Binder mutations against a RelE/ParE family protein

The target is a plasmid stabilization system protein of the RelE/ParE family, from Bacillota.

Target sequence: MKIIYKKAAIDDLLNTENYIINQFHNDQAAKKLKNNIVDTISLLKDNPYLGPKMSDRFDIDTPFRYLIVSKQLVFYNVNEENIEIIRILDSRQDYLSLLF

Starting binder sequence: NDDEDAELEEQIEVAVALFRVVLDEALDLLRELGGSAEDVQSLASAAVAPIKAAFKQGDKKKIIKAIKKQLKKLAKLIKKYKAAQ

Computed backbone of the complex, before any changes:
Amino acid sequence: MKIIYKKAAIDDLLNTENYIINQFHNDQAAKKLKNNIVDTISLLKDNPYLGPKMSDRFDIDTPFRYLIVSKQLVFYNVNEENIEIIRILDSRQDYLSLLF
Amino acid sequence: NDDEDAELEEQIEVAVALFRVVLDEALDLLRELGGSAEDVQSLASAAVAPIKAAFKQGDKKKIIKAIKKQLKKLAKLIKKYKAAQ
């Protein structure tokens, strides 16, 4: 199966990388985090259902699944030929800032 | 006690993140249907307001309940928007 990153997920990853560079002045840590996220996502190619369904947890009609990788929530969807990475969001940031 | 609070915190984190994802899908569909930037902002503000109010009260169970309620509303709205395409 092919892994396809949606534009918003690419932007999320870039924003996380830039946040670490700017906040901690550590380019190597930012690159290691990015690589760990990408490498873990690549496991979905052979294990598309590794992440649990959101619908099982929240009783809403959504096909989304998620993984938690290095404090990042990776939202994805499995379709017939592709795995779509929808968003990559920090799970521990200020919740109100995530809403805006 | 502490374990229960930690579980509620994790549930809130995941619920907020899911809310962002579902809200963004609804907003994208509204744009595709010809919604203006003002229409998009109004929908986002209306969806967020009850959740923001629940966070000000600080009751974790009420926060989760508010998020779940908004998720259900957005799911119905997404179905409506997809049918209109």
């Amino acid at each position: 199966m092919k892994i396809i990153y949606k534009k918003a997920a690419i932007d999320d990853l870039l924003n996380t990388e830039n946040y670490i560079i700017n906040q901690f002045h550590n380019d190597q840590a930012a690159k290691k985090l990015k690589n760990n996220i990408v490498d873990t996502i690549s496991l979905l190619k052979d294990n598309p259902y590794l992440g649990p369904k959101m619908s099982d947890r929240f009783d809403i009609d959504t096909p989304f699944r998620y993984l938690i990788v290095s404090k990042q929530l990776v939202f994805y969807n499995v379709n017939e030929e592709n795995i779509e990475i929808i968003r990559i969001l920090d799970s521990r940031q200020d919740y109100l800032s995530l809403l805006f | 006690n502490d374990d229960e609070d930690a579980e509620l915190e994790e549930q809130i984190e995941v619920a907020v993140a899911l809310f962002r994802v579902v809200l963004d899908e609804a907003l994208d569909l509204l744009r595709e249907l010809g919604g203006s930037a003002e229409d998009v902002q109004s929908l986002a503000s209306a969806a967020v307001a009850p959740i923001k109010a629940a966070f000000k009260q600080g009751d974790k169970k009420k926060i989760i309940k508010a998020i779940k309620k908004q998720l259900k509303k957005l799911a119905k709205l997404i179905k409506k928007y997809k049918a209109a395409q």

All structures here are computed, and every effect on binding is an estimate that has not been tested by experiment.

1. Problem: The starting binder is the first template, the best design so far against which a candidate is compared. Its Glu13 rests against target Ser91 and Tyr95. What does aspartate in place of Glu13 do? Solution: The mutation is predicted to be tolerated, with no gain, so the template stays. Asp13 touches the same two residues, suggesting that the extra length of glutamate matters little.

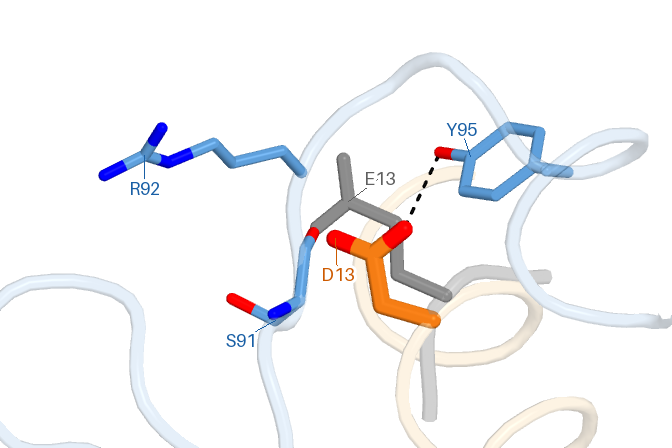
Aspartate (orange) in place of binder Glu13 (gray), with target Ser91, Arg92 and Tyr95 in blue. Throughout, dashed lines are the polar contacts of just the one model drawn; the discussion ignores those that don't recur across predictions.

2. Problem: In the binder's first helix, Ala17 touches target Phe75, and Val21 touches target Phe64, Phe75 and Arg87. How does a candidate fare with methionine in place of Ala17 and glutamate in place of Val21? Solution: It comes out far behind in the prediction, with no reliable bound arrangement. Methionine may crowd the site, and glutamate may bury a charge among aromatic rings, but their effects cannot be separated.

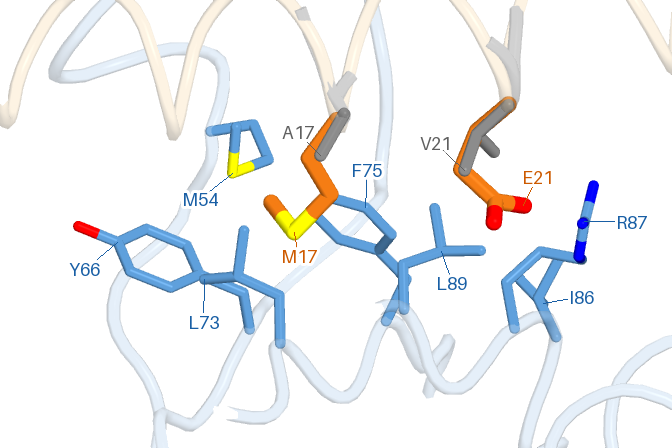
Methionine in place of Ala17 and glutamate in place of Val21, overlaid on the template's pose near target Leu73, Phe75, Arg87 and Leu89.

3. Problem: Binder Glu10 grazes target Arg57 and Ile68, while binder Leu18 lies against target Met54 and Phe58. What follows from methionine in place of Glu10 and proline in place of Leu18? Solution: The pair is expected to hurt, and the binder's placement becomes uncertain. Proline is the likelier cause, since it interrupts a helix's backbone hydrogen bonds and lacks leucine's reach.

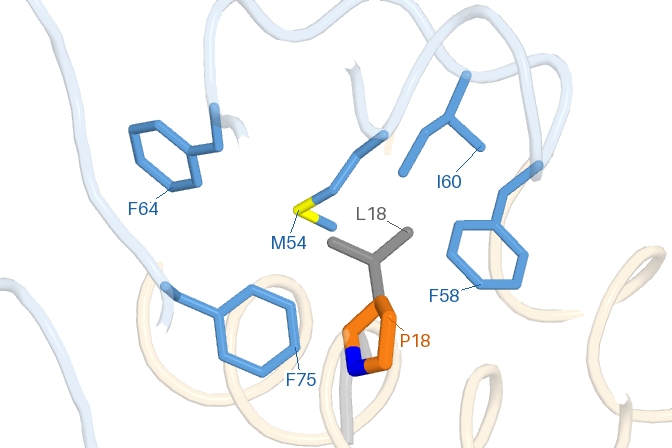
Proline in place of binder Leu18, beside target Met54, Phe58, Ile60, Phe64 and Phe75.

4. Problem: Phe55, in the binder's second helix, leans on target Tyr95. What is the effect of lysine in place of Phe55? Solution: The prediction is about level, and the template is kept. Lys55 forms a salt bridge with target Asp94 and touches target Leu96, which may make up for the lost aromatic contact.

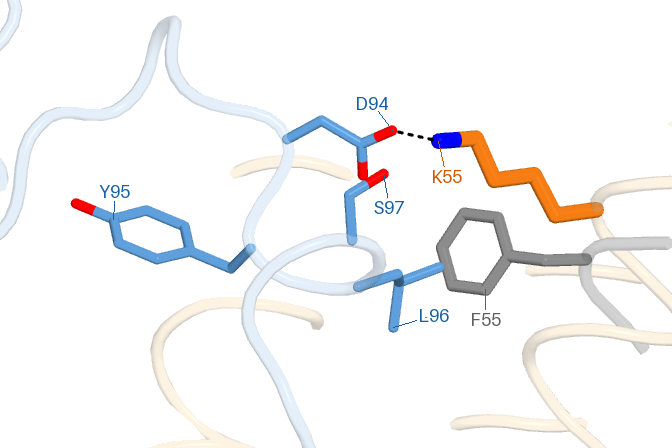
Lysine in place of binder Phe55, near target Asp94, Tyr95 and Leu96.

5. Problem: Binder Ala15 meets target Phe58, and binder Val16 meets target Tyr95 and Leu98. What happens with tyrosine in place of Ala15 and phenylalanine in place of Val16? Solution: Together they are predicted to be damaging. No dependable complex emerges, so the new contacts are unknown. One or both rings may be too large for spaces that smaller side chains already occupy.

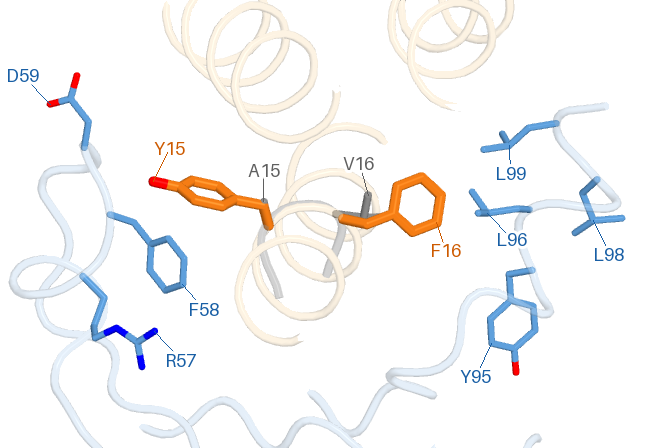
Tyrosine in place of Ala15 and phenylalanine in place of Val16, with target Phe58, Tyr95 and Leu98.

6. Problem: Binder Leu18 contacts target Met54 and Phe58, and binder Lys52 contacts target Phe100. How do phenylalanine in place of Leu18 and tyrosine in place of Lys52 compare? Solution: This candidate comes out far ahead in the prediction and becomes the template. Phe18 keeps both of leucine's partners and adds target Arg57, Tyr66 and Phe75, while Tyr52 still touches only Phe100. Binder Glu9 gains target Tyr95, and binder Val14 trades target Met54 for Arg57. Better filling of a largely hydrophobic patch by Phe18 is a plausible reason, although neither mutation is tested alone.

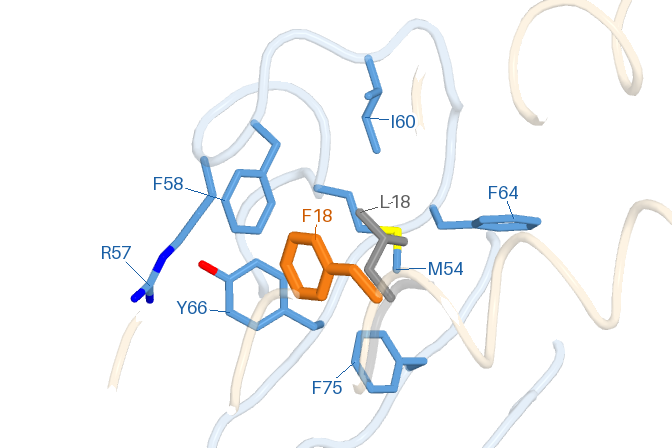
Phenylalanine in place of binder Leu18, among target Met54, Arg57, Phe58, Tyr66 and Phe75.

7. Problem: Binder Val14 now touches target Arg57 and Phe58, and binder Phe55 touches target Tyr95 and Leu99. What comes of isoleucine in place of Val14 and leucine in place of Phe55? Solution: The pair is predicted to be tolerated, leaving the template unchanged. Ile14 adds target Leu73, while Leu55 keeps Tyr95 but loses Leu99. Both positions remain hydrophobic, and small gains and losses here and elsewhere probably offset one another.

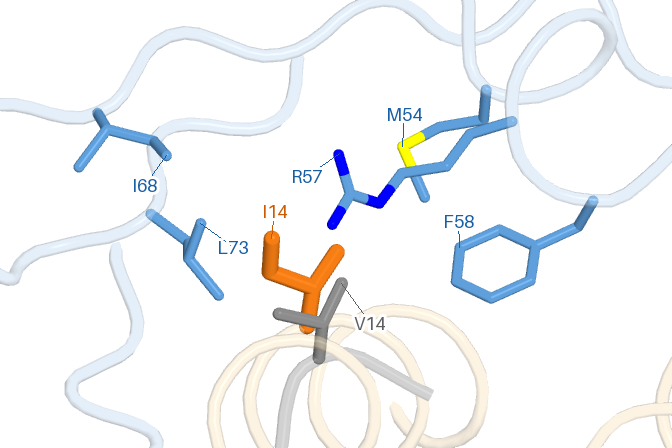
Isoleucine in place of binder Val14, facing target Arg57, Phe58 and Leu73.

8. Problem: Binder Ala17 sits against target Phe75, and binder Phe55 against target Tyr95 and Leu99. What about valine in place of Ala17 and valine in place of Phe55? Solution: The candidate falls behind in the prediction. Val17 adds target Leu73 and Leu89, Val55 touches target Tyr95 and Leu96, and binder Glu13 loses Tyr95. The contacts alone do not explain the result. Valine branches next to the backbone and is a relatively poor helix former, which could matter at either position.

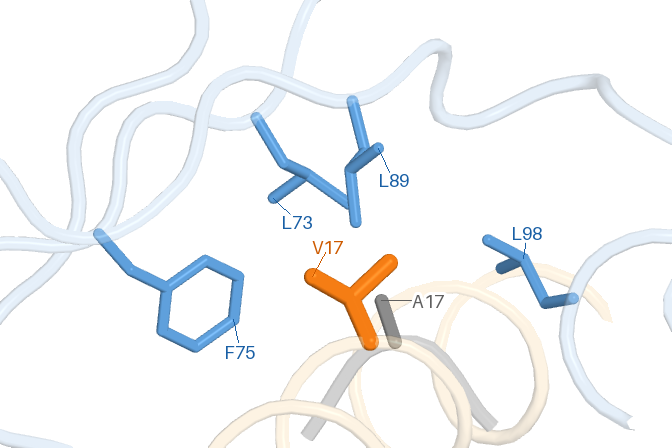
Valine in place of binder Ala17, near target Leu73, Phe75, Leu89 and Leu98.

9. Problem: Binder Val48 touches target Phe100, and Lys72, in the binder's third helix, touches target Asp59. What do alanine in place of Val48 and glutamate in place of Lys72 do? Solution: Predicted binding hardly changes, and the template stands. Ala48 still reaches Phe100, while Glu72 only brushes target Asp59 and Ile60. Neither original side chain seems essential in this template.

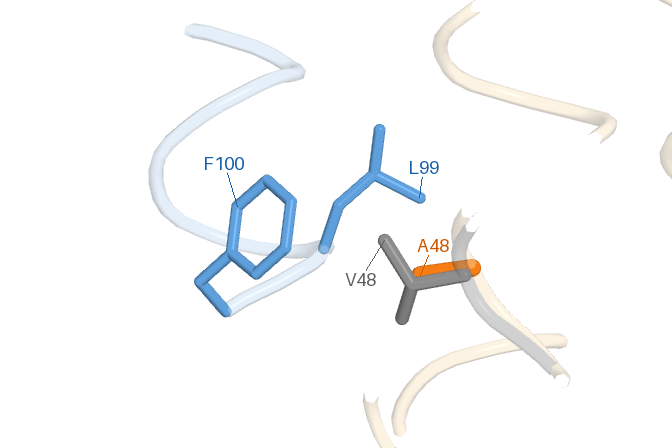
Alanine in place of binder Val48, with target Leu99 and Phe100.

10. Problem: In this template, Glu10 forms a salt bridge with target Arg57, while binder Asp28 has no lasting contact with the target. What results from glutamine in place of Glu10 and alanine in place of Asp28? Solution: The combination is predicted to be damaging. Gln10 only skims target Arg57 and Ile68, Ala28 makes no steady contact, and binder Phe18 and Lys72 gain target Ile60. The salt bridge is gone, but both mutations remove a negative charge, and the setback cannot be assigned to that one contact.

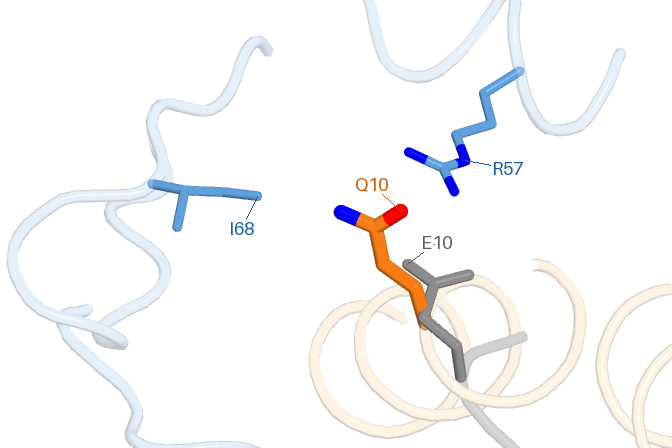
Glutamine in place of binder Glu10, beside target Arg57 and Ile68.

11. Problem: Ala75, in the binder's third helix, scarcely reaches target Ile60 and Asp61. What does isoleucine in place of Ala75 do? Solution: It is predicted to be highly advantageous and joins the template. Ile75 settles against both of these loop residues, probably filling space that alanine leaves open. Farther away, binder Glu7 forms a salt bridge with target Arg57, binder Glu10 rests against that arginine, and binder Gln11 meets target Phe58. Binder Val14 loses Arg57 and binder Phe18 loses Phe58, so the whole binder may sit a little differently.

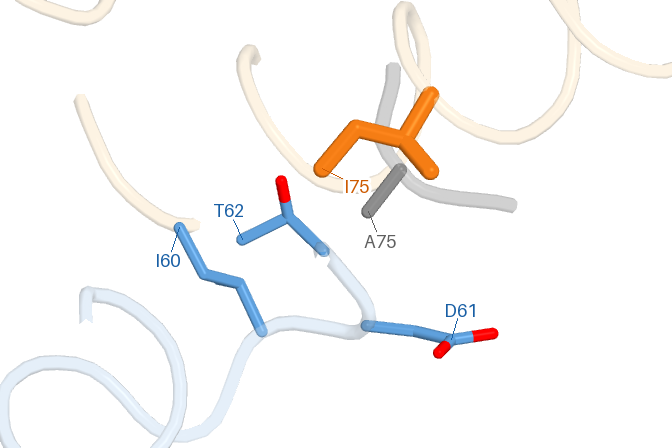
Isoleucine in place of binder Ala75, next to target Ile60, Asp61 and Thr62.

12. Problem: Binder Tyr52 lies against target Phe100, and binder Lys68 against target Phe58. How does a candidate do with lysine in place of Tyr52 and valine in place of Lys68? Solution: The pair is expected to help, and both mutations enter the template. Val68 keeps Phe58, whereas the restored Lys52 only grazes target Leu96. Binder Ile64 gains Phe58 and binder Lys72 gains target Asp59, although binder Glu9, Ile12 and Glu13 lose target Tyr95, and binder Arg20 nears the like charge of target Arg87. A more hydrophobic setting for Phe58 may explain the gain. Tyr52 appears dispensable, which points toward Phe18 as the useful mutation in candidate 6.

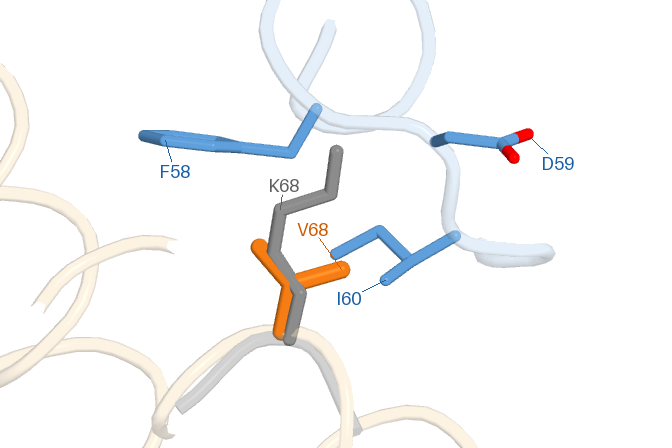
Valine in place of binder Lys68, alongside target Phe58, Asp59 and Ile60.

13. Problem: Binder Ile75 now rests on target Asp61. What happens with arginine in place of Ile75? Solution: The mutation is expected to hurt, so isoleucine stays. Arg75 makes a hydrogen bond to the backbone of Asp61, but binder Lys79 loses its salt bridge to that residue. Packing is also lost between binder Val21 and target Phe64 and between binder Glu10 and target Arg57, though binder Ala17 gains target Leu73. Compact hydrophobic bulk seems to suit this spot better than a long charged chain, even beside an acid.

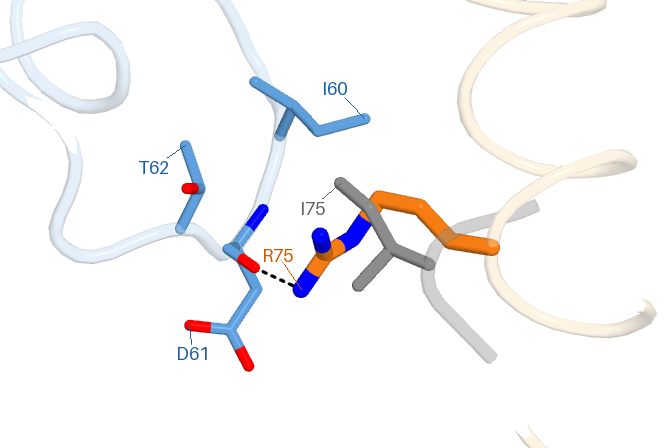
Arginine in place of binder Ile75, with target Ile60, Asp61 and Thr62.

14. Problem: Binder Ile12 just brushes target Tyr95, while binder Val16 sits against it. What is the effect of leucine in place of Ile12 and leucine in place of Val16? Solution: The candidate comes out about even in the prediction and is not carried forward. Leu12 has no persistent contact, while Leu16 keeps Tyr95 and adds target Leu96. This region appears to accept modest changes in aliphatic shape.

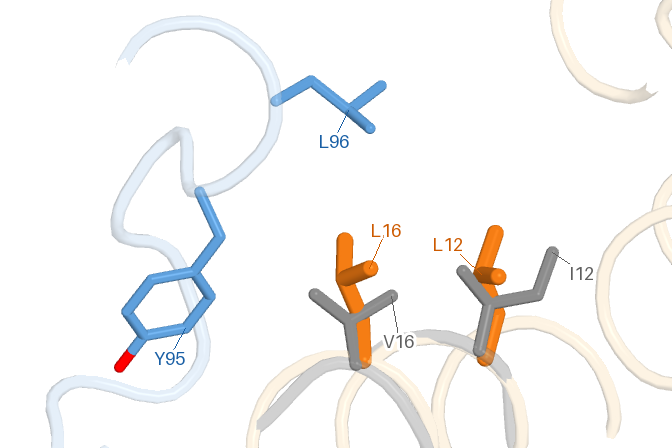
Leucines in place of binder Ile12 and Val16, near target Tyr95 and Leu96.

15. Problem: Binder Glu10 both lies against target Arg57 and forms a salt bridge with it. What does isoleucine in place of Glu10 do? Solution: It is predicted to be tolerated, and the template remains. Ile10 makes only glancing contact with target Arg57 and Ile68, so this salt bridge appears dispensable here, perhaps because binder Glu7 also pairs with Arg57. That cautions against blaming the lost bridge alone in candidate 10, which has a different template and a second mutation.

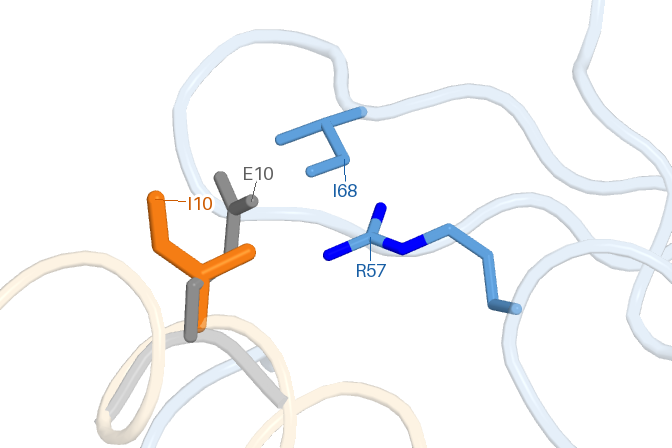
Isoleucine in place of binder Glu10, facing target Arg57 and Ile68.

16. Problem: Binder Gln11 touches target Phe58, and binder Phe18 touches target Met54, Ile60, Thr62, Phe64 and Phe75. What follows from glutamate in place of Gln11 and serine in place of Phe18? Solution: The pair is predicted to be severely damaging, and the binder can no longer be placed with confidence. Small, polar serine probably leaves the hydrophobic patch unfilled, though a new charge beside Phe58 may contribute.

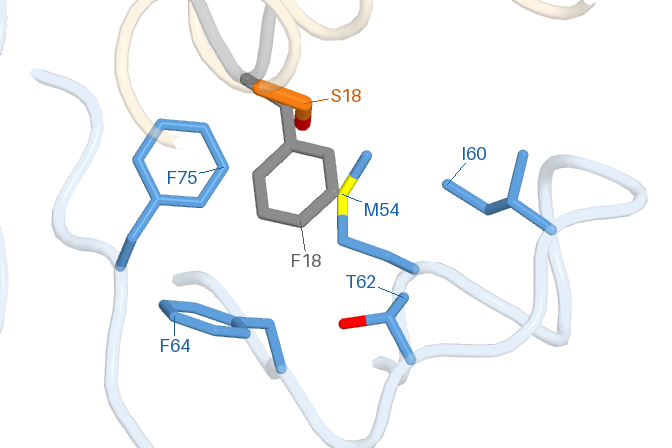
Serine in place of binder Phe18, overlaid on the template's pose among target Met54, Ile60, Thr62, Phe64 and Phe75.

The best design overall is candidate 12, which comes out far ahead of the start in the prediction and has a confidently modeled interface. It carries phenylalanine in place of Leu18, valine in place of Lys68 and isoleucine in place of Ala75.

Final binder sequence: NDDEDAELEEQIEVAVAFFRVVLDEALDLLRELGGSAEDVQSLASAAVAPIKAAFKQGDKKKIIKAIVKQLKKLIKLIKKYKAAQ

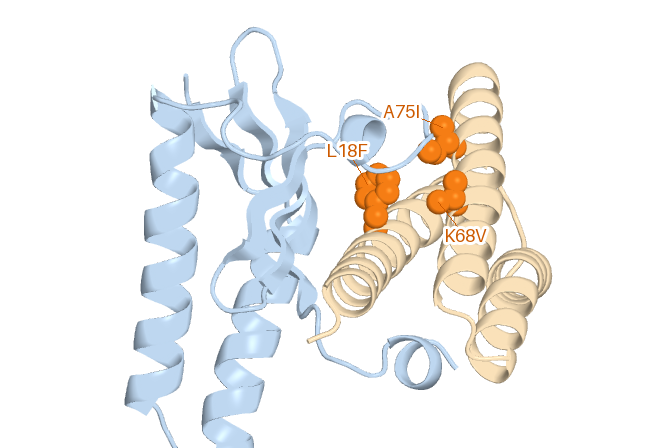
The final complex, with the target in pale blue, the binder in pale orange and the side chains that differ from the start as orange spheres.

For this target, the predictions favor hydrophobic packing from the binder's first and third helices. At the center, they favor an aromatic ring at position 18 against target Met54, Ile60, Phe64 and Phe75, flanked by alanines at 15 and 17 and aliphatic side chains at 14, 16 and 21. In the third helix, they favor valine at 68 beside target Phe58 and isoleucine at 75 against the loop at target Asp61, the latter being the only gain traced to a single mutation. Salt bridges surround this core, joining binder Glu7 and Glu10 to target Arg57, binder Asp24 to target Arg87, binder Lys72 to target Asp59 and binder Lys79 to target Asp61, though not all appear necessary.

Binder positions 12, 13, 48, 52, 55 and 72 allow some variation. The predictions disfavor arginine at 75 and, on the weaker evidence of paired mutations, proline or serine at 18, larger side chains at 17, aromatic rings at 15 and 16 together, and a negative charge at 21.